Side-chain replacements in a minibinder against a DUF2007 domain

The binder covers one face of a DUF2007 domain-containing protein from a candidate division NC10 bacterium. This surface consists of a helix bearing both charged and nonpolar side chains, the neighbouring strands, and several loops. The binder has 74 residues, arranged as two helices joined by a loop.

Target sequence, which may be one domain of the protein: MGFRDAYVTYDELHAERIRQVLEGAGIPCRLRSMRVAGYVGLNFGPLGEIRVLVPPPYAAKARRLIAQAMADGVLWRCGAPVEAG

Starting binder: SERERRIRLEKERITAYFSRKIERLYRRGEEWKAAVRAGDAFKGLSEADIDALVAKARRRLDRGMADDLRAAEQ

Folding the sequences together gives this model.
């Protein structure tokens, strides 16, 4: 089973809280940070970016849950959702 | 040698990057706890819960730094 981006933030604490919220709702979740090692040409996004990854079947649910959690004050409002295309 | 100098500089860059992230992590943790005390945010989240999240984030940063420093040796 693969994982795809559902959200992005630059805040490590925010990222861990998002994972906690998603896992609490039964959604498998992984976090990926941009690597800093000096491998030429290897760049998975802006420095400091943290991507929240979920399995594809959960992607829409994860985005809705994150948006609702922010509206309810469960999550701090920062970062951005990742849209297909 | 030039190779050894480049590796040393790369390690310094990696260390500086992670040091900034660690500093920000603890600062953000204190901000979140202050918000909880004020009743502003994080419904159902205690200060102890925030400390646990900070600890998880810190371990992830430590692991990432160790991995990147090891990779720089190649």
């Amino acid at each position: 089973m693969g994982f795809r981006d559902a959200y992005v933030t630059y805040d490590e604490l925010h990222a861990e809280r998002i994972r906690q919220v998603l896992e609490g709702a039964g959604i498998p979740c992984r976090l990926r940070s941009m690597r800093v090692a000096g491998y030429v040409g290897l760049n998975f996004g802006p420095l400091g970016e943290i991507r929240v990854l979920v399995p594809p079947p959960y992607a829409a649910k994860a985005r809705r849950l994150i948006a609702q959690a922010m509206a309810d004050g469960v999550l701090w409002r920062c970062g951005a959702p990742v849209e297909a295309g | 040698s030039e190779r050894e100098r480049r590796i040393r500089l790369e390690k310094e860059r990696i260390t500086a990057y992670f040091s900034r992230k660690i500093e920000r992590l603890y600062r953000r943790g204190e901000e979140w706890k202050a918000a909880v005390r004020a009743g502003d945010a994080f419904k159902g989240l205690s200060e102890a819960d925030i400390d646990a999240l900070v600890a998880k984030a810190r371990r992830r940063l430590d692991r990432g730094m160790a991995d990147d420093l090891r990779a720089a040796e190649q």

All structures and outcomes here are computational predictions, and none has been confirmed by experiment. In each step a script makes two replacements in the working design, the best one so far, and the variant is compared with it. Replaced residues belong to the binder, and the partners they contact belong to the target.

Step 1. F18M+A57H changes Phe18 in the first helix, which has no lasting target contact, and Ala57 in the second, which rests against the target's Glu12. The variant is a far poorer predicted binder and cannot be placed reliably on the target. Histidine may be too large for the space beside Glu12, although Met18 could also contribute.

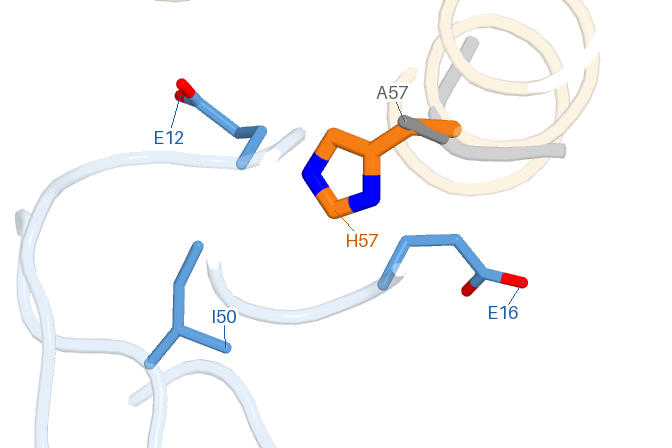
A57H beside target Glu12, Glu16 and Ile50, with the old side chain gray, the new one orange and target residues blue. Only one of the repeated predictions is pictured each time, with dashes for its possible hydrogen bonds; the description keeps to bonds found in a majority of the models.

Step 2. K43R+K56Y replaces loop residue Lys43, lightly touching the target's Arg17, Gly73 and Val74, and second-helix Lys56, which grazes Glu16. A much poorer predicted binder results, with no dependable pose. Such faint original contacts do not explain the loss.

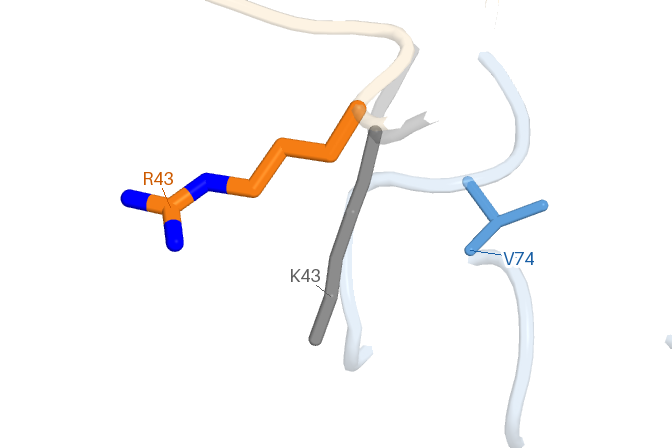
K43R near target Val74, overlaid on the earlier pose.

Step 3. E10D+R60L shortens first-helix Glu10, marginally in contact with the target's Gly38 and Tyr39, and replaces second-helix Arg60. That arginine forms salt bridges with Glu12 and Glu16, lies against Leu31 and hydrogen-bonds to Ser33. The pair makes a poorer predicted binder. Asp10 still brushes Tyr39, but Leu60 retains only packing against Glu12, so the lost polar bonds are the likelier cause.

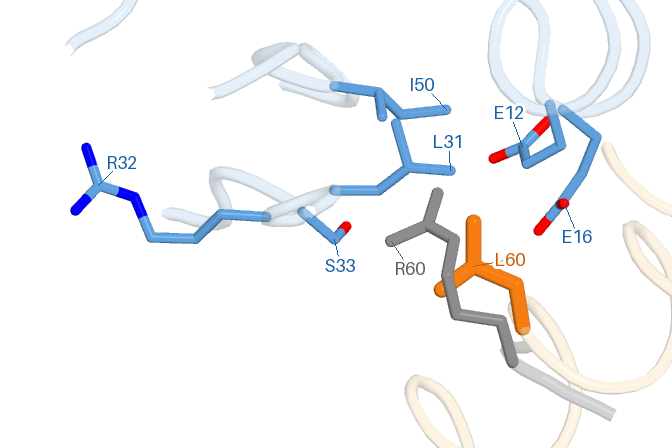
R60L among target Glu12, Glu16, Leu31 and Ser33.

Step 4. Y17T+R60H alters first-helix Tyr17, which leans on the target's Leu47, and Arg60, the partner of Glu12, Glu16, Leu31 and Ser33. This is a far poorer predicted binder, and its placement is uncertain. Shorter and mostly neutral, histidine probably cannot reproduce arginine's salt bridges.

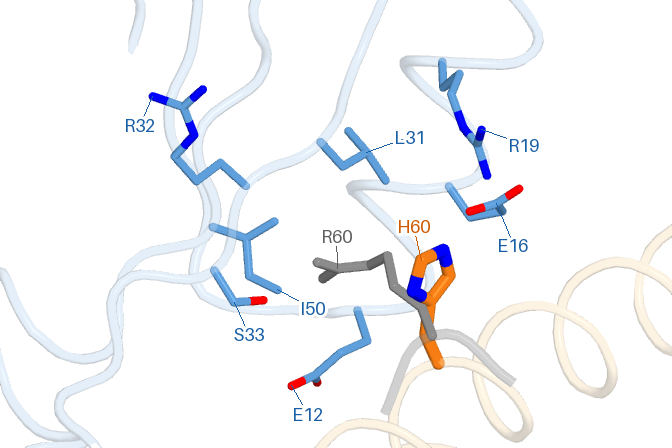
R60H among target Glu12, Glu16, Leu31 and Ser33.

Step 5. Y17M+L61F changes Tyr17, next to the target's Leu47, and second-helix Leu61, which lies against Glu12. The variant is a much poorer predicted binder, without a trustworthy pose. A rigid ring at 61 may crowd Glu12, but the two effects cannot be separated.

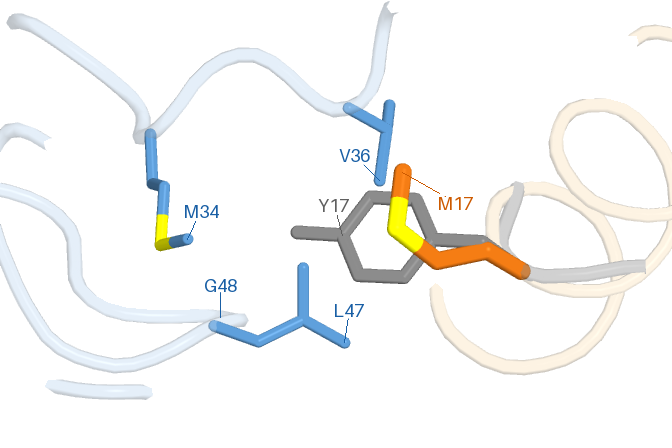
Y17M near target Leu47 and Gly48, overlaid on the earlier pose.

Step 6. D40K+F42P falls in the binder's loop. Asp40 has no regular partner, while Phe42 contacts the target's Trp76 and shares a backbone hydrogen bond with Gly73. The result is a better predicted binder and becomes the working design. Lys40 grazes Trp76, Pro42 keeps the packing against it, and binder Lys43 gains contact with Gly73. Proline lacks an amide hydrogen and the bond from position 42 disappears, but its ring may hold the loop in a favorable shape. Neither replacement can be credited alone.

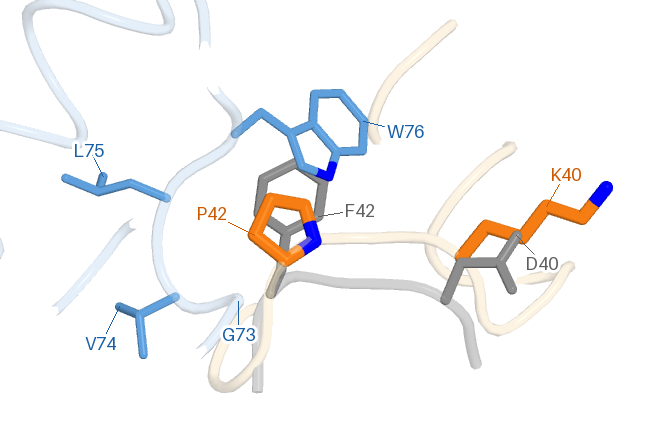
F42P and D40K beside target Gly73, Val74, Leu75 and Trp76.

Step 7. L53K+R60W changes two second-helix residues. Leu53 nestles against the target's Glu16, Arg17 and Gln20, while Arg60 now engages Glu12, Leu31 and Ser33. The combination is a far poorer predicted binder, with no reliable placement. Tryptophan cannot form the salt bridge, and lysine would bring positive charge near Arg17, so either could be responsible.

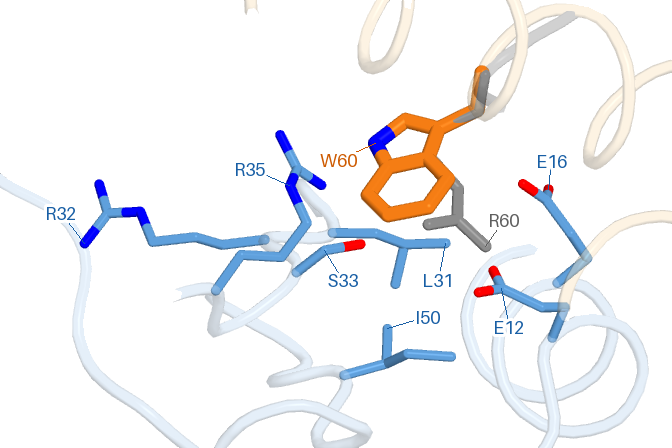
R60W near target Glu12, Leu31 and Ser33, overlaid on the earlier pose.

Step 8. A35L+A57E enlarges first-helix Ala35, set against the target's Trp76, and Ala57, set against Glu12. It yields a much poorer predicted binder whose position is unresolved. Both alanines may occupy tight spaces, and Glu57 would also place a negative charge beside Glu12.

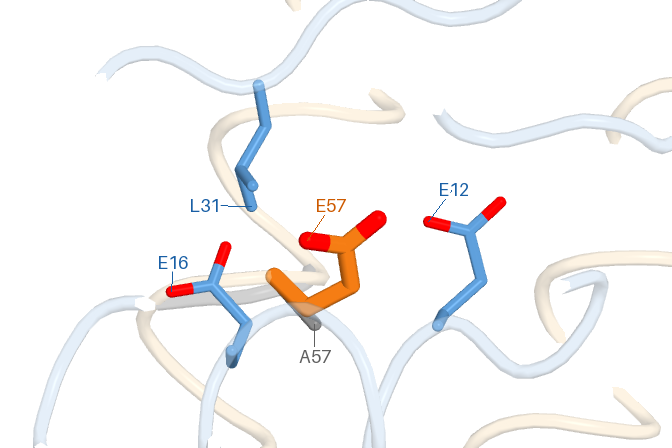
A57E near target Glu12, Glu16 and Leu31, overlaid on the earlier pose.

Step 9. K43G+A55R changes second-helix Ala55, which has no steady partner, and Lys43. In the working design, Lys43 hydrogen-bonds to the target's Arg17 and the backbones of Asp72 and Gly73, and lies along Gly73 and Val74. The variant is a poorer predicted binder. Gly43 keeps only faint contacts and Arg55 finds no partner, which suggests that losing the lysine and loosening the loop account for the decline.

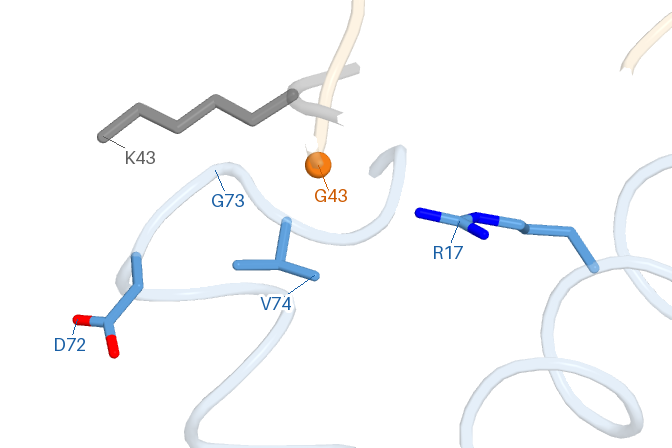
K43G beside target Arg17, Asp72, Gly73 and Val74.

Step 10. L25F+R28N acts on the first helix, where Leu25 skims the target's Glu12 and Leu13 and Arg28 forms a salt bridge with Asp11. A far poorer predicted binder emerges, lacking a credible pose. Neutral asparagine cannot keep the salt bridge, and phenylalanine may add crowding.

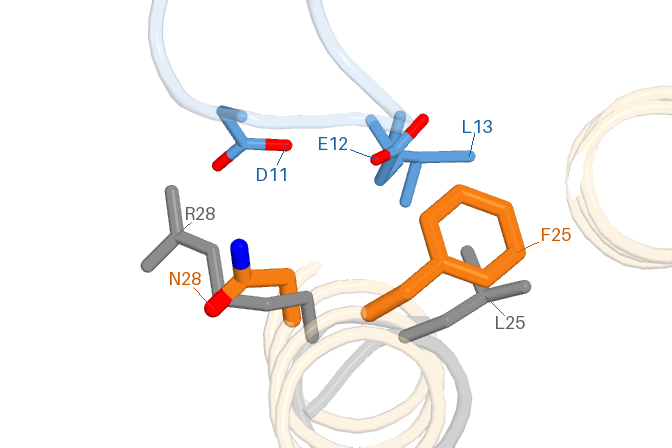
R28N and L25F near target Asp11, Glu12 and Leu13, overlaid on the earlier pose.

Step 11. F18L+R60Q replaces Phe18, now grazing the target's Arg35 and Tyr39, and Arg60, which engages Glu12, Leu31 and Ser33. This pair gives a poorer predicted binder. Leu18 has no lasting contact, and Gln60 only brushes Glu16 and Arg19. Binder Arg24 gains a hydrogen bond to the Tyr10 backbone, while binder Trp32 loses contact with Arg17. Glutamine's polarity seems a weak substitute for arginine's charge and reach.

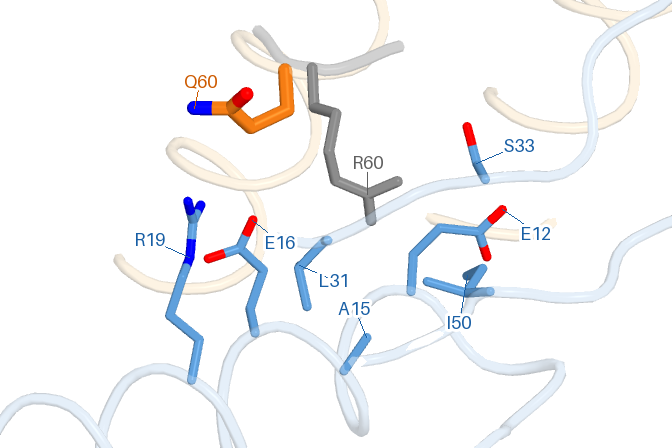
R60Q among target Glu12, Glu16, Arg19 and Ser33.

Step 12. R24K+R60D changes first-helix Arg24, lightly touching the target's Tyr10 and Asp11, and reverses the charge that pairs with Glu12. The variant is a poorer predicted binder. Lys24 hydrogen-bonds to the Tyr10 backbone and Asp60 forms a salt bridge with Arg19. However, Asp60 sits near Glu16 and binder Lys56 near Arg19, and these like charges, with the loss of Arg60's contacts, probably outweigh the gains.

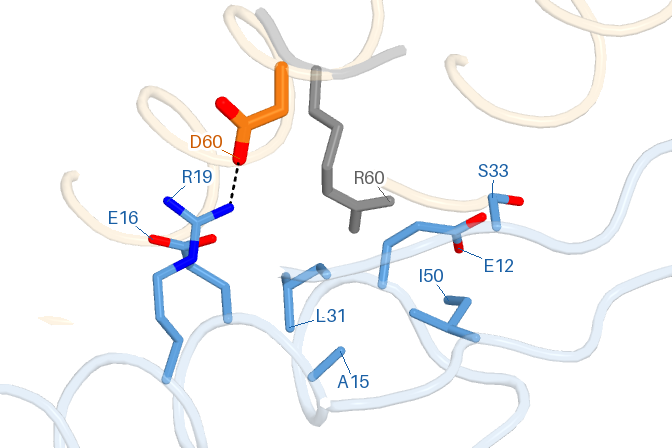
R60D among target Glu12, Glu16 and Arg19.

Step 13. A41I+R60Y replaces loop residue Ala41, at the edge of the target's Trp76, and Arg60, with its Glu12, Leu31 and Ser33 contacts. The outcome is a poorer predicted binder. Ile41 settles against Gly73 and Trp76, and Tyr60 contacts Glu12 and Leu31 and hydrogen-bonds to Ser33. The added packing apparently fails to offset the missing salt bridge and the loss of binder Lys43's backbone hydrogen bond to Arg17.

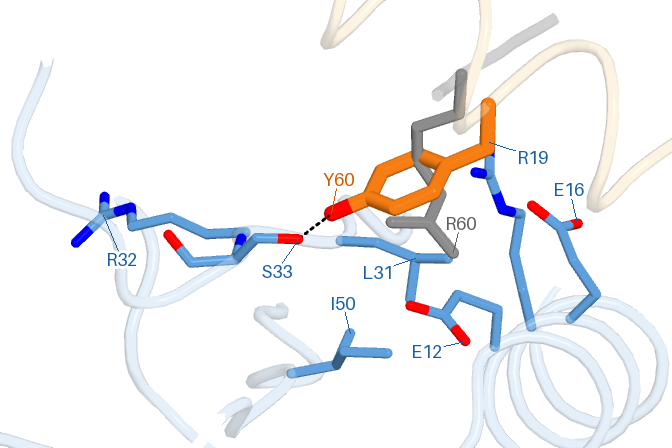
R60Y among target Glu12, Leu31 and Ser33.

Step 14. R13H+R60Y pairs the same replacement of Arg60 with one at first-helix Arg13, which grazes the target's Tyr39. This variant is a far poorer predicted binder. His13 has no steady partner, and Tyr60 touches only Glu12. The tyrosine's fit against Ser33 therefore appears to depend on the rest of the binder.

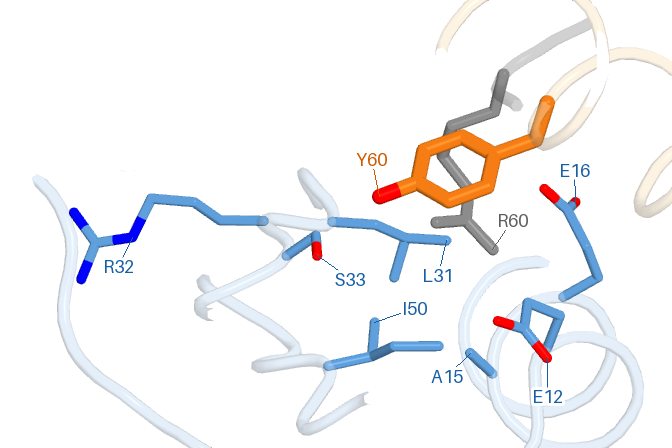
R60Y near target Glu12, Glu16, Leu31 and Ser33.

Step 15. Y17P+D49V changes Tyr17, which now lies against the target's Tyr39 and hydrogen-bonds to the Leu47 backbone, and second-helix Asp49, which has no regular contact. The variant is a better predicted binder and is carried forward as the working design. Pro17 makes no lasting contact, Val49 brushes Gln20, and binder Pro42 gains packing against Leu75. These contacts do not readily explain the gain, especially as proline usually disturbs helices.

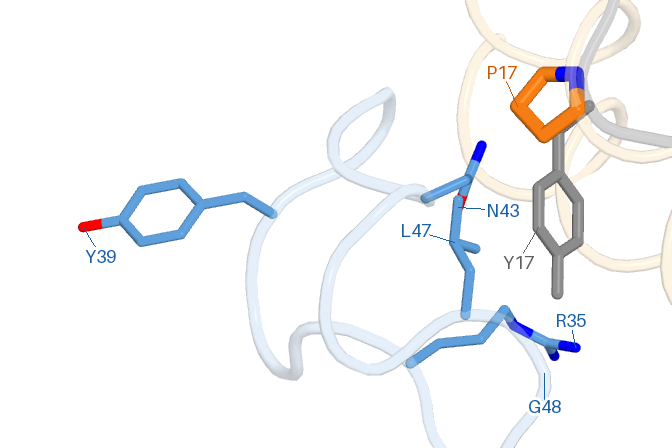
Y17P near target Tyr39, Leu47 and Gly48.

Step 16. L9E+R24K replaces first-helix Leu9, with no steady partner, and Arg24, just touching the target's Tyr10. The variant is about as good a predicted binder, and the working design stays unchanged. Glu9 also lacks a partner and Lys24 keeps the light contact, suggesting that both positions are peripheral.

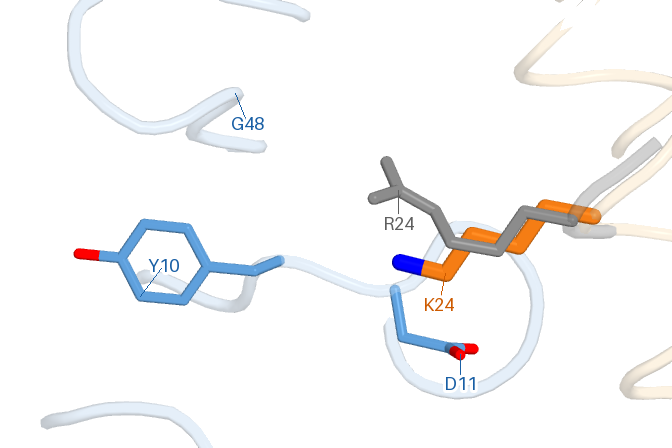
R24K near target Tyr10, Asp11 and Gly48.

Step 17. F18L+A72G changes Phe18, marginally in contact with the target's Arg35, and second-helix Ala72, which has no regular contact. It produces a much poorer predicted binder that cannot be confidently positioned. The contacts offer little explanation, though either replacement might weaken the binder's own fold.

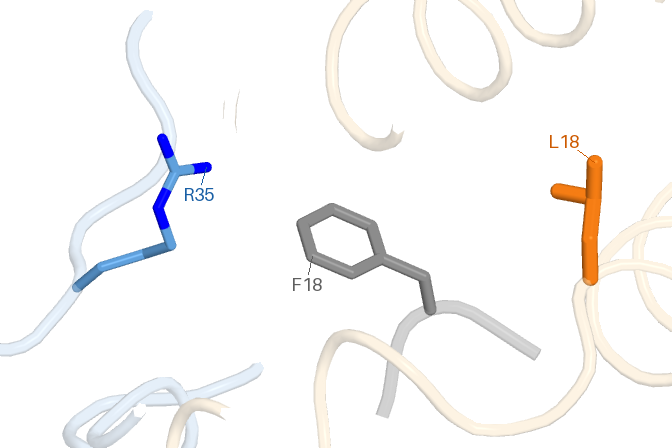
F18L near target Arg35, overlaid on the earlier pose.

Step 18. G29Q+K40F replaces first-helix Gly29, which skims the target's Leu13, and Lys40, which skims Trp76. The variant is a far poorer predicted binder, with no dependable pose. Glutamine may not fit where glycine approaches Leu13, but Phe40 is an equally possible cause.

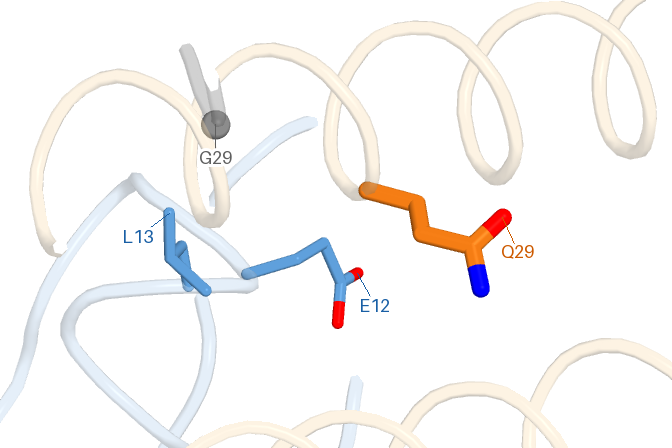
G29Q near target Glu12 and Leu13, overlaid on the earlier pose.

Step 19. K40F+K43N removes both loop lysines: Lys40 beside the target's Trp76, and Lys43, which engages Arg17, Asp72, Gly73 and Val74. A far poorer predicted binder results, and its pose shifts. Neither new residue holds a steady contact, while binder Phe18 meets the target's Phe44. The loop has probably lost its anchorage, though both replacements may contribute.

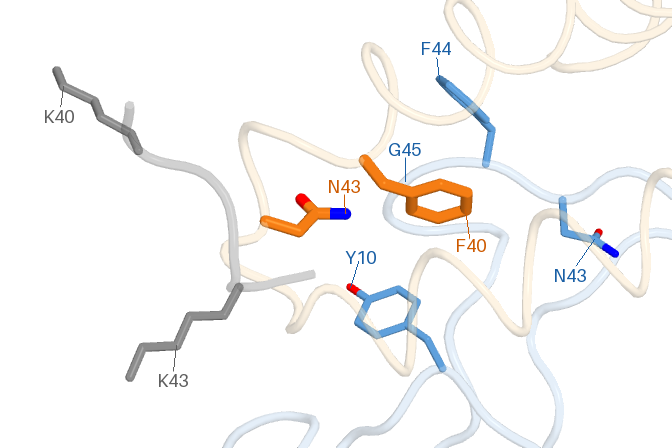
K43N and K40F with target Tyr10, Asn43, Phe44 and Gly45, the old binder overlaid on the new pose.

The best design is that of step 15, carrying Y17P+D40K+F42P+D49V. It is a far better predicted binder than the starting design, and its interface is modelled with confidence.

Final binder: SERERRIRLEKERITAPFSRKIERLYRRGEEWKAAVRAGKAPKGLSEAVIDALVAKARRRLDRGMADDLRAAEQ

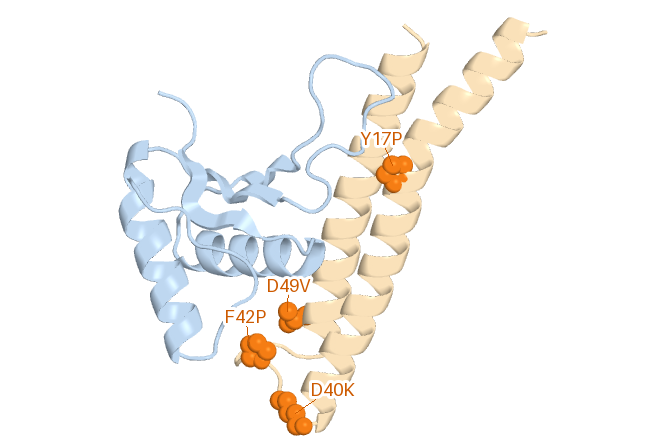
The final complex, with the target pale blue, the binder pale orange and side chains that differ from the start as orange spheres.

The predictions favor a binder that matches this target's charges. Binder Arg28 pairs with Asp11, Asp68 with Arg35, and Arg60 with Glu12 while also reaching Leu31 and Ser33. Every variant lacking Arg60 is a poorer predicted binder, although each carries a second replacement. Nonpolar binder residues cover the target's helix: Trp32 meets Leu13, His14 and Arg17 as well as the loop's Trp76, Leu45 meets Arg17, Leu53 spans Glu16, Arg17 and Gln20, Val54 meets Leu13, and Leu61 meets Glu12. Several of these positions are never varied, so their support is structural only.

In the binder's loop, the predictions favor Pro42 against the target's Val74, Leu75 and Trp76, with Lys43 hydrogen-bonded to Arg17, Asp72 and Gly73. Small side chains appear to suit binder positions 29, 35 and 57. The changes to avoid, on this paired evidence, are added bulk at those sites, negative charge near the target's Glu12 and Glu16, and replacement of binder Phe18, Arg28, Lys43 or Arg60.